User: The target is an OmpH family outer membrane protein from Gammaproteobacteria.

Target sequence: MRFFAFILVLLSGSLQAQPLKIGYINIDHLVSSSPQFIQANQVVIKAFQPQEKQLLALSKRIQLSADTFNKNSKTLTQVERKIEIKKIANLEYQLKQQAQTLKKQLKLKNEQELSKIQDLINRVIKQVAKDQNFDLILYQEVAYASKKINITPIISQKLRLLFE

Starting nanobody, numbered sequentially: QVQLQESGGGLVQAGGSLRLSCAASGNIGSNFNMGWYRQAPGKEREFVAGISSTFTNYADSVKGRFTISRDNAKNTVYLQMNSLKPEDTAVYYCAAIDKSTGTTYWGQGTQVTVSS

Modelled complex:
């Protein structure tokens, strides 16, 4: 039995499969340690200081009005007492409305600032993926990632350099 | 295209001081933040200090000991390192990032060795 050995010269032009390059990010640690997040907390606090001051001033006016009424109520007619009680109740209603408005506005501002940070992180992730040829980057719902694939320091270092 | 050249590294005793320089070439403008990173043997590269047009920031391990500064006329960034410790031994890299593209440029590095 003669075997003709065809020496198959494999063309070196065939693509060899590359191993997948996978990255992992600890997103909670990345965000909480970022200077952008720390600054964002300060931006939110500063933006609502005037409204907080207005609520405190209104609360103090209600307290003072209630104390004055309790001290002077014996010298008022029944009609005058009803008028003062209604004025205090109206101020309390205004305080409640203004407090609810502030709570809603503060929640919206927090969400806006966090969204800006998330958008920045997503842009940095995409750029690092392109520059370093990552096929997949995960940042949620990972039970285990080895130190080799943990790129949290790379992203964090880039965020620190991007800080304004 | 940005090119970065570090200088000023060397051997120094613990408690001593060094000043690193990073000369930038090319079109460096207000679009670039500058910084210093370091890499000790067997460790990952870590952030040391950064400077923008408005702010400086530092790693916790170097706060109060290191100072980053910028001389726009010379297109140069500096790292003044005081109260050096053996733990500061590393190759120090200059970095520049284009804020509009996110592209980071690196120098070749300068060795800093702190003996006890």
């Amino acid at each position: 039995m003669r075997f003709f050995a065809f020496i198959l010269v494999l063309l070196s032009g065939s693509l060899q499969a590359q191993p997948l390059k996978i990255g992992y990010i600890n997103i909670d640690h990345l965000v909480s340690s970022s200077p952008q997040f720390i600054q964002a907390n300060q931006v939110v606090i500063k933006a609502f200081q005037p409204q907080e001051k207005q609520l405190l001033a209104l609360s103090k006016r209600i307290q003072l009005s209630a104390d004055t009424f309790n001290k002077n109520s014996k010298t008022l007619t029944q009609v005058e007492r009803k008028i003062e009680i209604k004025k205090i109740a109206n101020l309390e209603y205004q305080l409640k409305q203004q407090a609810q408005t502030l709570k809603k506005q503060l929640k919206l501002k927090n969400e806006q600032e966090l969204s800006k940070i998330q958008d920045l992180i997503n842009r940095v992730i995409k750029q690092v993926a392109k520059d370093q040829n990552f096929d997949l980057i995960l940042y949620q719902e990972v039970a285990y990632a080895s130190k080799k694939i943990n790129i949290t320091p790379i992203i964090s270092q880039k965020l620190r350099l991007l800080f304004e | 295209q940005v090119q970065l050249q570090e200088s000023g590294g060397g051997l120094v005793q613990a408690g001593g001081s060094l000043r690193l320089s990073c000369a930038a070439s090319g079109n460096i403008g207000s679009n670039f933040n500058m910084g210093w990173y370091r890499q000790a043997p067997g460790k990952e590269r870590e952030f040391v200090a950064g400077i923008s047009s408005t702010f400086t920031n530092y790693a916790d391990s170097v706060k109060g000991r290191f100072t980053i500064s910028r001389d726009n006329a010379k297109n140069t960034v500096y790292l003044q390192m005081n109260s050096l410790k053996p733990e500061d031994t590393a190759v120090y890299y200059c970095a520049a990032i284009d804020k509009s593209t996110g592209t980071t440029y690196w120098g070749q590095g300068t060795q800093v060795t702190v003996s006890s």

Reply: Every structure here is a computed model of target and binder, and every binding outcome is a prediction drawn from those models, not a measurement.

User: What does D98N do in the binder's CDR3?

Reply: It is predicted to be neutral. The starting binder has no reliable pose, and the uncharged Asn98 makes no consistent contact with the target. The starting sequence remains the working design.

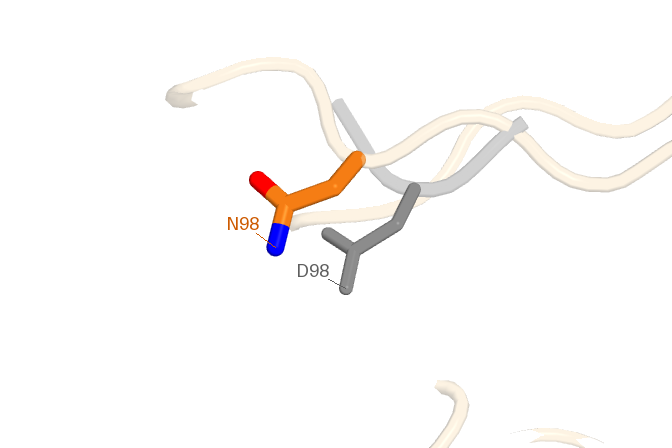
D98N, with the old side chain in gray and the new in orange; target residues, blue in these close-ups, are too distant to appear. In every panel, a dashed line is a polar contact in that particular model; the discussion ignores those that don't recur across predictions.

User: How about Y58G together with A59M, in CDR2?

Reply: Predicted affinity decreases, so neither is kept. The pair removes an aromatic ring and lengthens its neighbor, but the binder's placement is uncertain before and after, and the two effects cannot be separated.

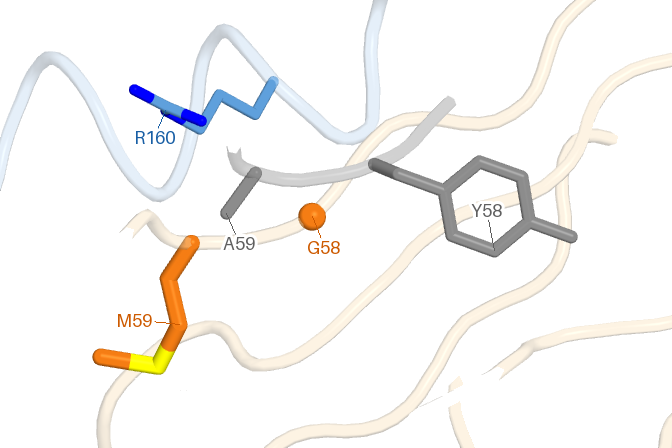
Y58G and A59M, shown with target Arg160.

User: And N57E in the same loop?

Reply: The modelled interaction gets weaker, and the mutation is dropped. It adds a negative charge, but there is no dependable pose to show what that charge meets.

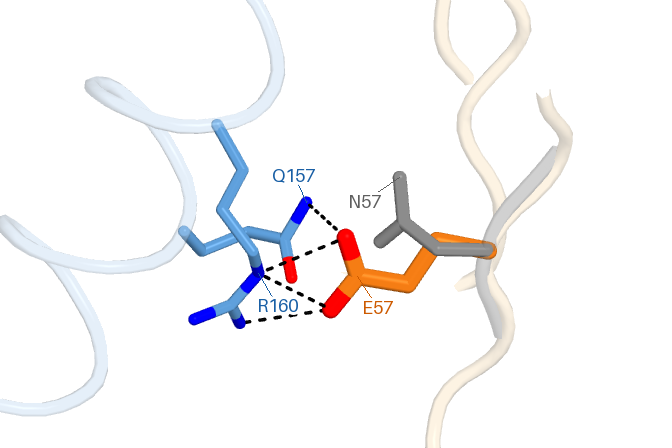
N57E with target Gln157 and Arg160, the old binder overlaid on the new pose.

User: What about the opposite charge, N57R?

Reply: This is also predicted to be deleterious, again without a settled pose. Neither long, charged side chain improves on the binder's Asn57, which stays.

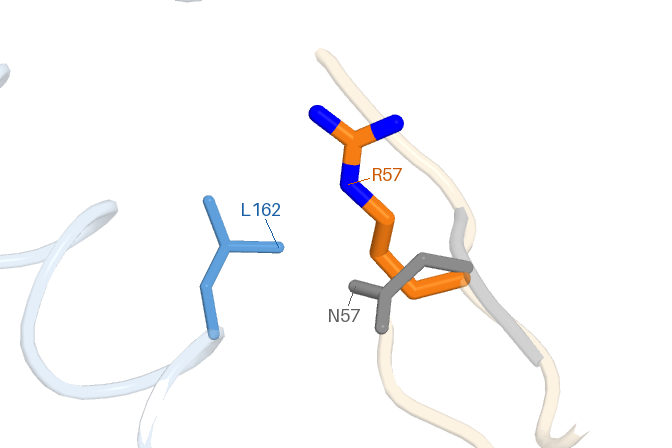
N57R with target Leu162, the old binder overlaid on the new pose.

User: What happens with K99R in CDR3?

Reply: Predicted affinity decreases, so the binder keeps Lys99. Arginine preserves the charge with a broader tip, but both poses are too uncertain to explain the loss.

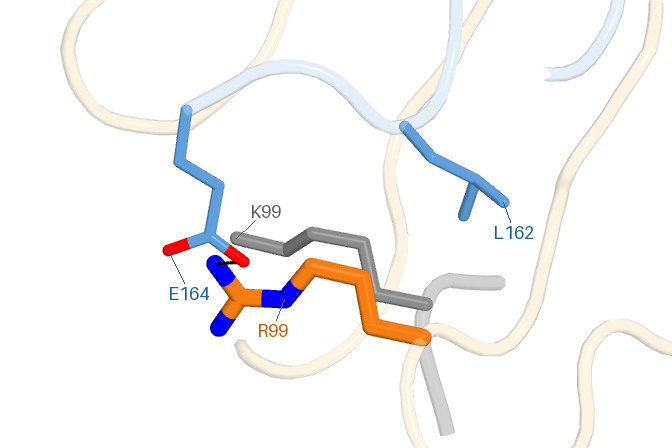
K99R, shown with target Leu162 and Glu164.

User: And N33K in CDR1?

Reply: The modelled interaction weakens, and the binder keeps Asn33. A short amide gives way to a long, positive side chain, with no trustworthy contacts to compare.

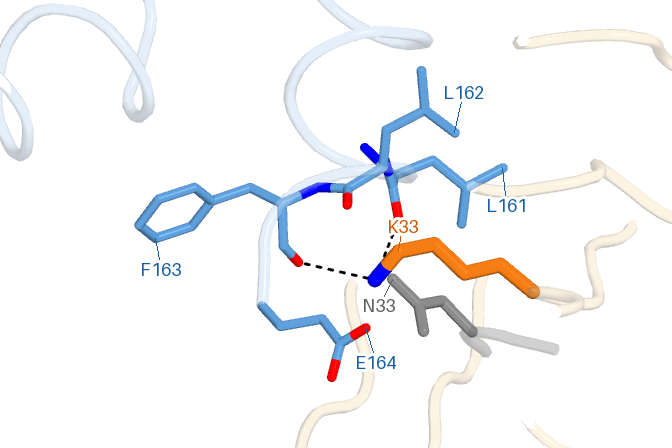
N33K, shown with target residues Leu161 through Glu164.

User: How does T101I fare in CDR3?

Reply: It is predicted to be deleterious and is set aside. Replacing the hydroxyl makes the loop more hydrophobic, yet the binder's position stays unresolved.

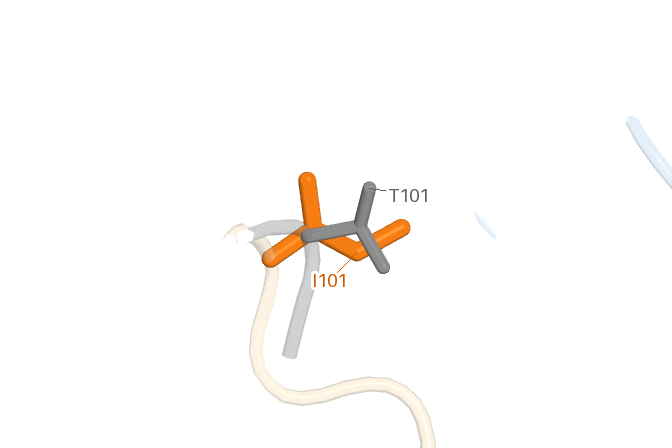
T101I, the old binder overlaid on the new pose, with no target residue in range.

User: What about A95E, at the base of CDR3?

Reply: Predicted affinity decreases. A larger, charged residue may fit poorly here, though no reliable pose confirms it. The working design is still the starting sequence.

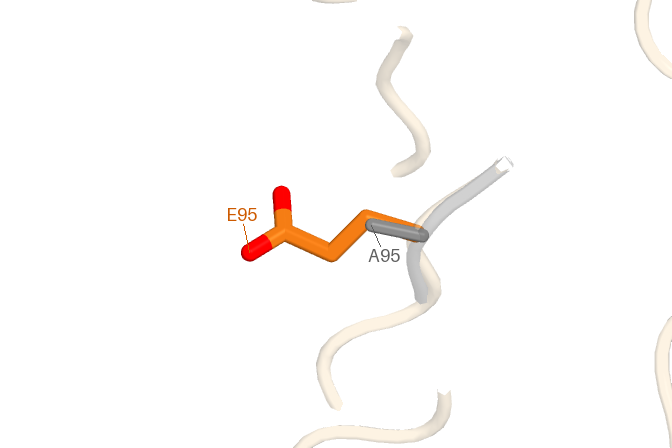
A95E, the old binder overlaid on the new pose, with no target residue nearby.

User: What does T104Q do in CDR3?

Reply: The modelled interaction gets stronger, and this candidate becomes the working design. The binder now has a credible pose, with Gln104 resting against target Leu161. Without a dependable earlier pose, it is unclear whether that contact causes the gain.

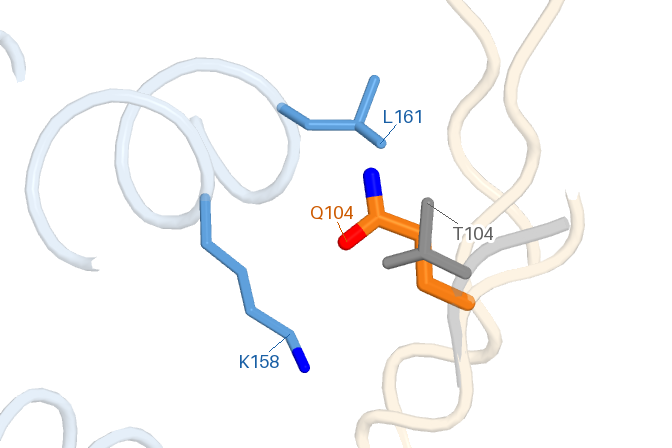
T104Q, shown with target Lys158 and Leu161.

User: And Y58T in CDR2?

Reply: Predicted affinity decreases sharply, so the binder keeps Tyr58. Its backbone hydrogen-bonds to target Arg160, whereas with threonine the whole pose becomes uncertain. The ring may help hold the loop in shape, which would also fit the earlier candidate containing Y58G.

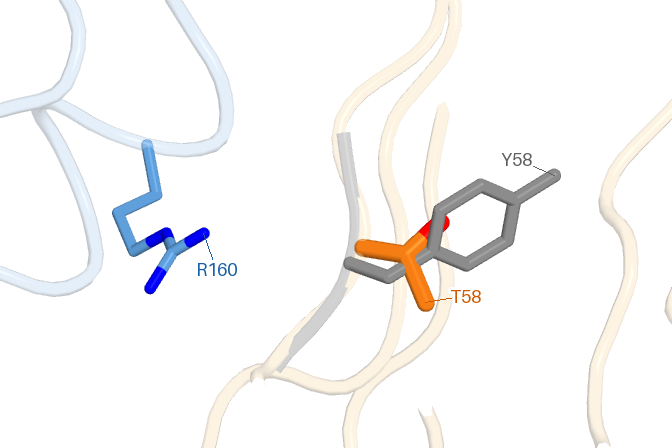
Y58T with target Arg160, the variant overlaid on the earlier design's pose.

User: What about G102L in CDR3?

Reply: It is predicted to be beneficial and joins the working design. Gly102 offers only a backbone hydrogen bond to target Lys158, while Leu102 nestles against target Arg123, Val124, Gln127 and Leu162. Covering this partly hydrophobic helical surface probably explains the gain. Elsewhere in the binder, Gln104 gains a hydrogen bond to Lys158, and the Phe47 backbone loses one to target Gln157.

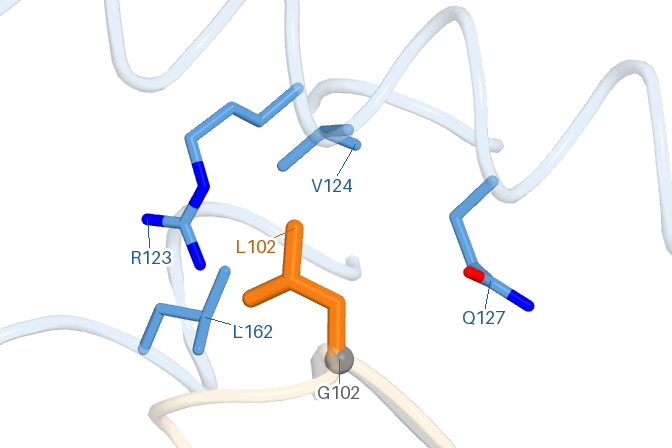
G102L, shown with target Arg123, Val124, Gln127 and Leu162.

User: What if position 104 changes again, with Q104S?

Reply: Predicted affinity increases, and the mutation is carried forward. Ser104 keeps the hydrogen bond to target Lys158 but gives up glutamine's packing on Leu161, and the binder's Leu102 gains a backbone hydrogen bond to Lys158. The smaller residue may let the loop settle more comfortably.

The gain comes despite other losses: binder Asn33 no longer bonds to the backbone of target Phe163, and binder Tyr37 and Phe47 stop packing on target Leu161 and Gln157, respectively.

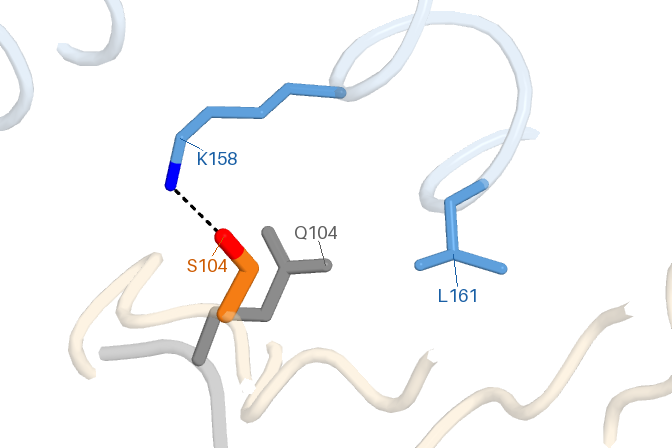
Q104S, shown with target Lys158 and Leu161.

User: How do M34F in CDR1 and F55G in CDR2 fare together?

Reply: The modelled interaction strengthens, and both enter the working design. Binder residue 34 only grazes target Leu161, before and after. Phe55 lies against target Phe163 and Glu164, whereas Gly55 has no lasting contact.

Meanwhile, the binder's Ser52 gains a hydrogen bond to Glu164, Thr54 gains one to that residue's backbone, and Tyr37 returns to Leu161, though Asn57 loses its bond to target Arg160. Glycine may free CDR2 to approach Glu164, but neither mutation can be credited alone.

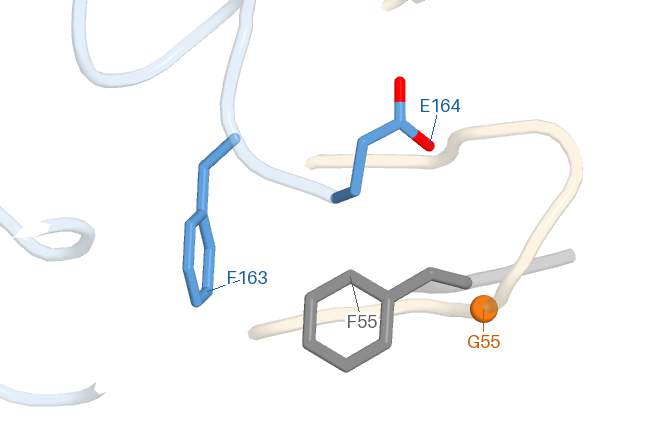
F55G, shown with target Phe163 and Glu164.

User: What does S53K do in CDR2?

Reply: Predicted affinity is essentially unchanged, so the working design keeps Ser53. Serine and lysine both just brush target Glu164, and no salt bridge forms. An opposite charge nearby is apparently not enough.

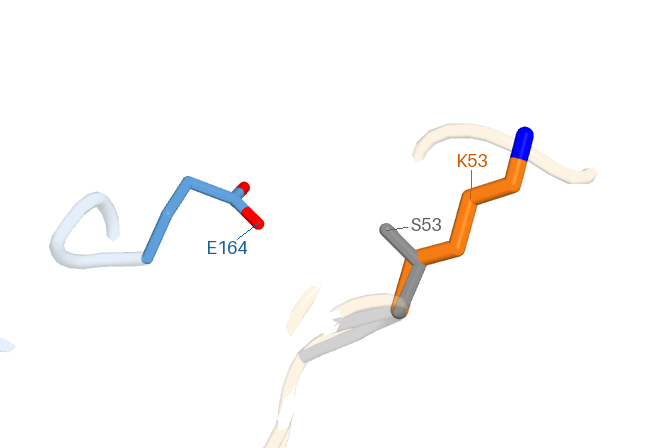
S53K, shown with target Glu164.

User: And N33T in CDR1?

Reply: It is predicted to be strongly deleterious and is not kept. The binder's Asn33 hydrogen-bonds to target Glu164 and the backbone of Leu161, while Thr33 merely leans on Leu161. Binder Ser52 and Thr54 also lose their bonds to Glu164, and Ala95 loses its packing on Leu161, although Asn57 regains its bond to target Arg160.

The amide seems to have the reach and geometry to organize this polar network, consistent with lysine also faring worse here.

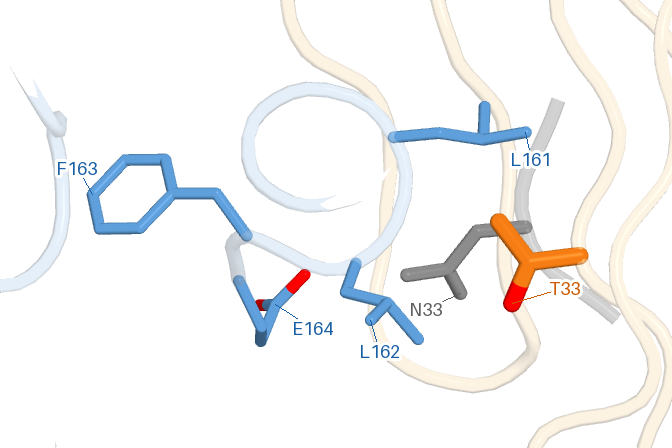
N33T, shown with target residues Leu161 through Glu164.

User: What about L102R in CDR3?

Reply: The modelled interaction gets weaker, so the binder keeps Leu102. Arginine packs on the same target residues and retains the backbone bond to Lys158, but brings a positive charge close to target Arg123. Repulsion probably accounts for the loss.

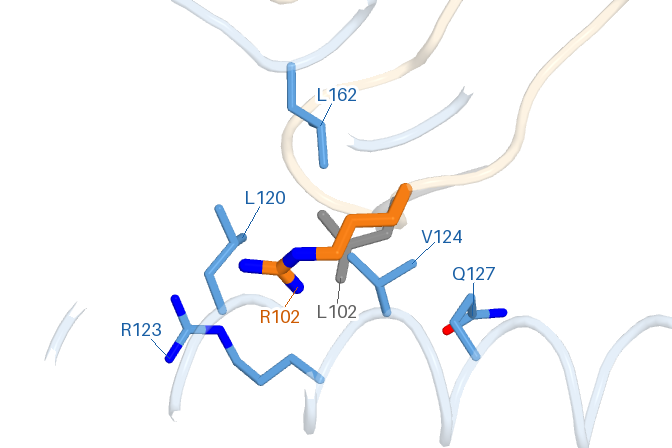
L102R, shown with target Leu120, Arg123, Val124, Gln127 and Leu162.

User: And A95L, at the base of CDR3?

Reply: Predicted affinity decreases greatly, and the binder keeps Ala95. Both side chains pack on target Leu161, so the contacts alone do not explain it. Since glutamate also fares worse, there may be room for only a small residue.

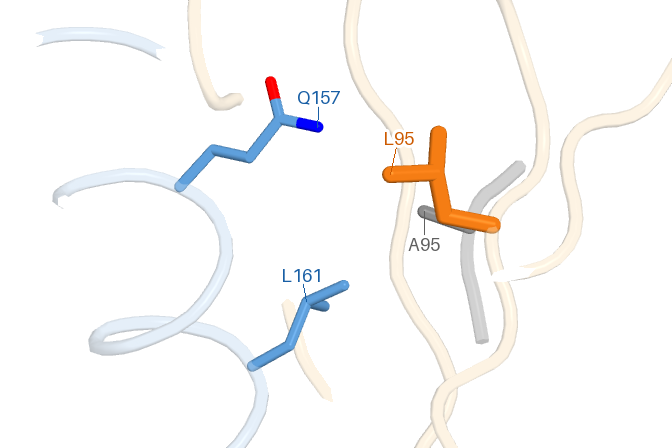
A95L, shown with target Gln157 and Leu161.

User: Which design is best overall, and what does this target want from a binder?

Reply: The best is the working design, carrying M34F, F55G, G102L and T104S relative to the start. Its predicted binding is far stronger than the starting binder's, with moderate confidence in the interface.

Final sequence: QVQLQESGGGLVQAGGSLRLSCAASGNIGSNFNFGWYRQAPGKEREFVAGISSTGTNYADSVKGRFTISRDNAKNTVYLQMNSLKPEDTAVYYCAAIDKSTLTSYWGQGTQVTVSS

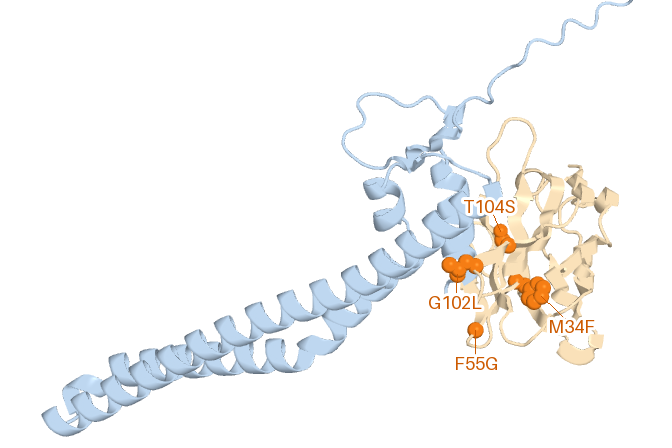
The whole final complex, with the target pale blue, the binder pale orange and side chains that differ from the start as orange spheres.

The predictions favor a binder that grips the target's end, from Gln157 to Glu164, and reaches the helix bearing Arg123, Val124 and Gln127. An uncharged, hydrophobic side chain at binder position 102 suits that helix and target Leu162. The binder's small Ala95 sits against Leu161, Ile97 covers Lys158, Leu161 and Leu162, and a compact, polar Ser104 bonds to Lys158. From the framework, aromatic Tyr37 and Trp106 meet target Gln157, and Phe47 meets Arg160.

Target Glu164 calls for well-placed polar partners: hydrogen bonds from the binder's Asn33, Ser52 and Thr54, and a salt bridge from Lys99. The models also favor keeping Tyr58 and taking Phe34 and Gly55 as a pair. They disfavor bulk at binder position 95, a positive charge at 102 beside target Arg123, and replacing the amide at 33.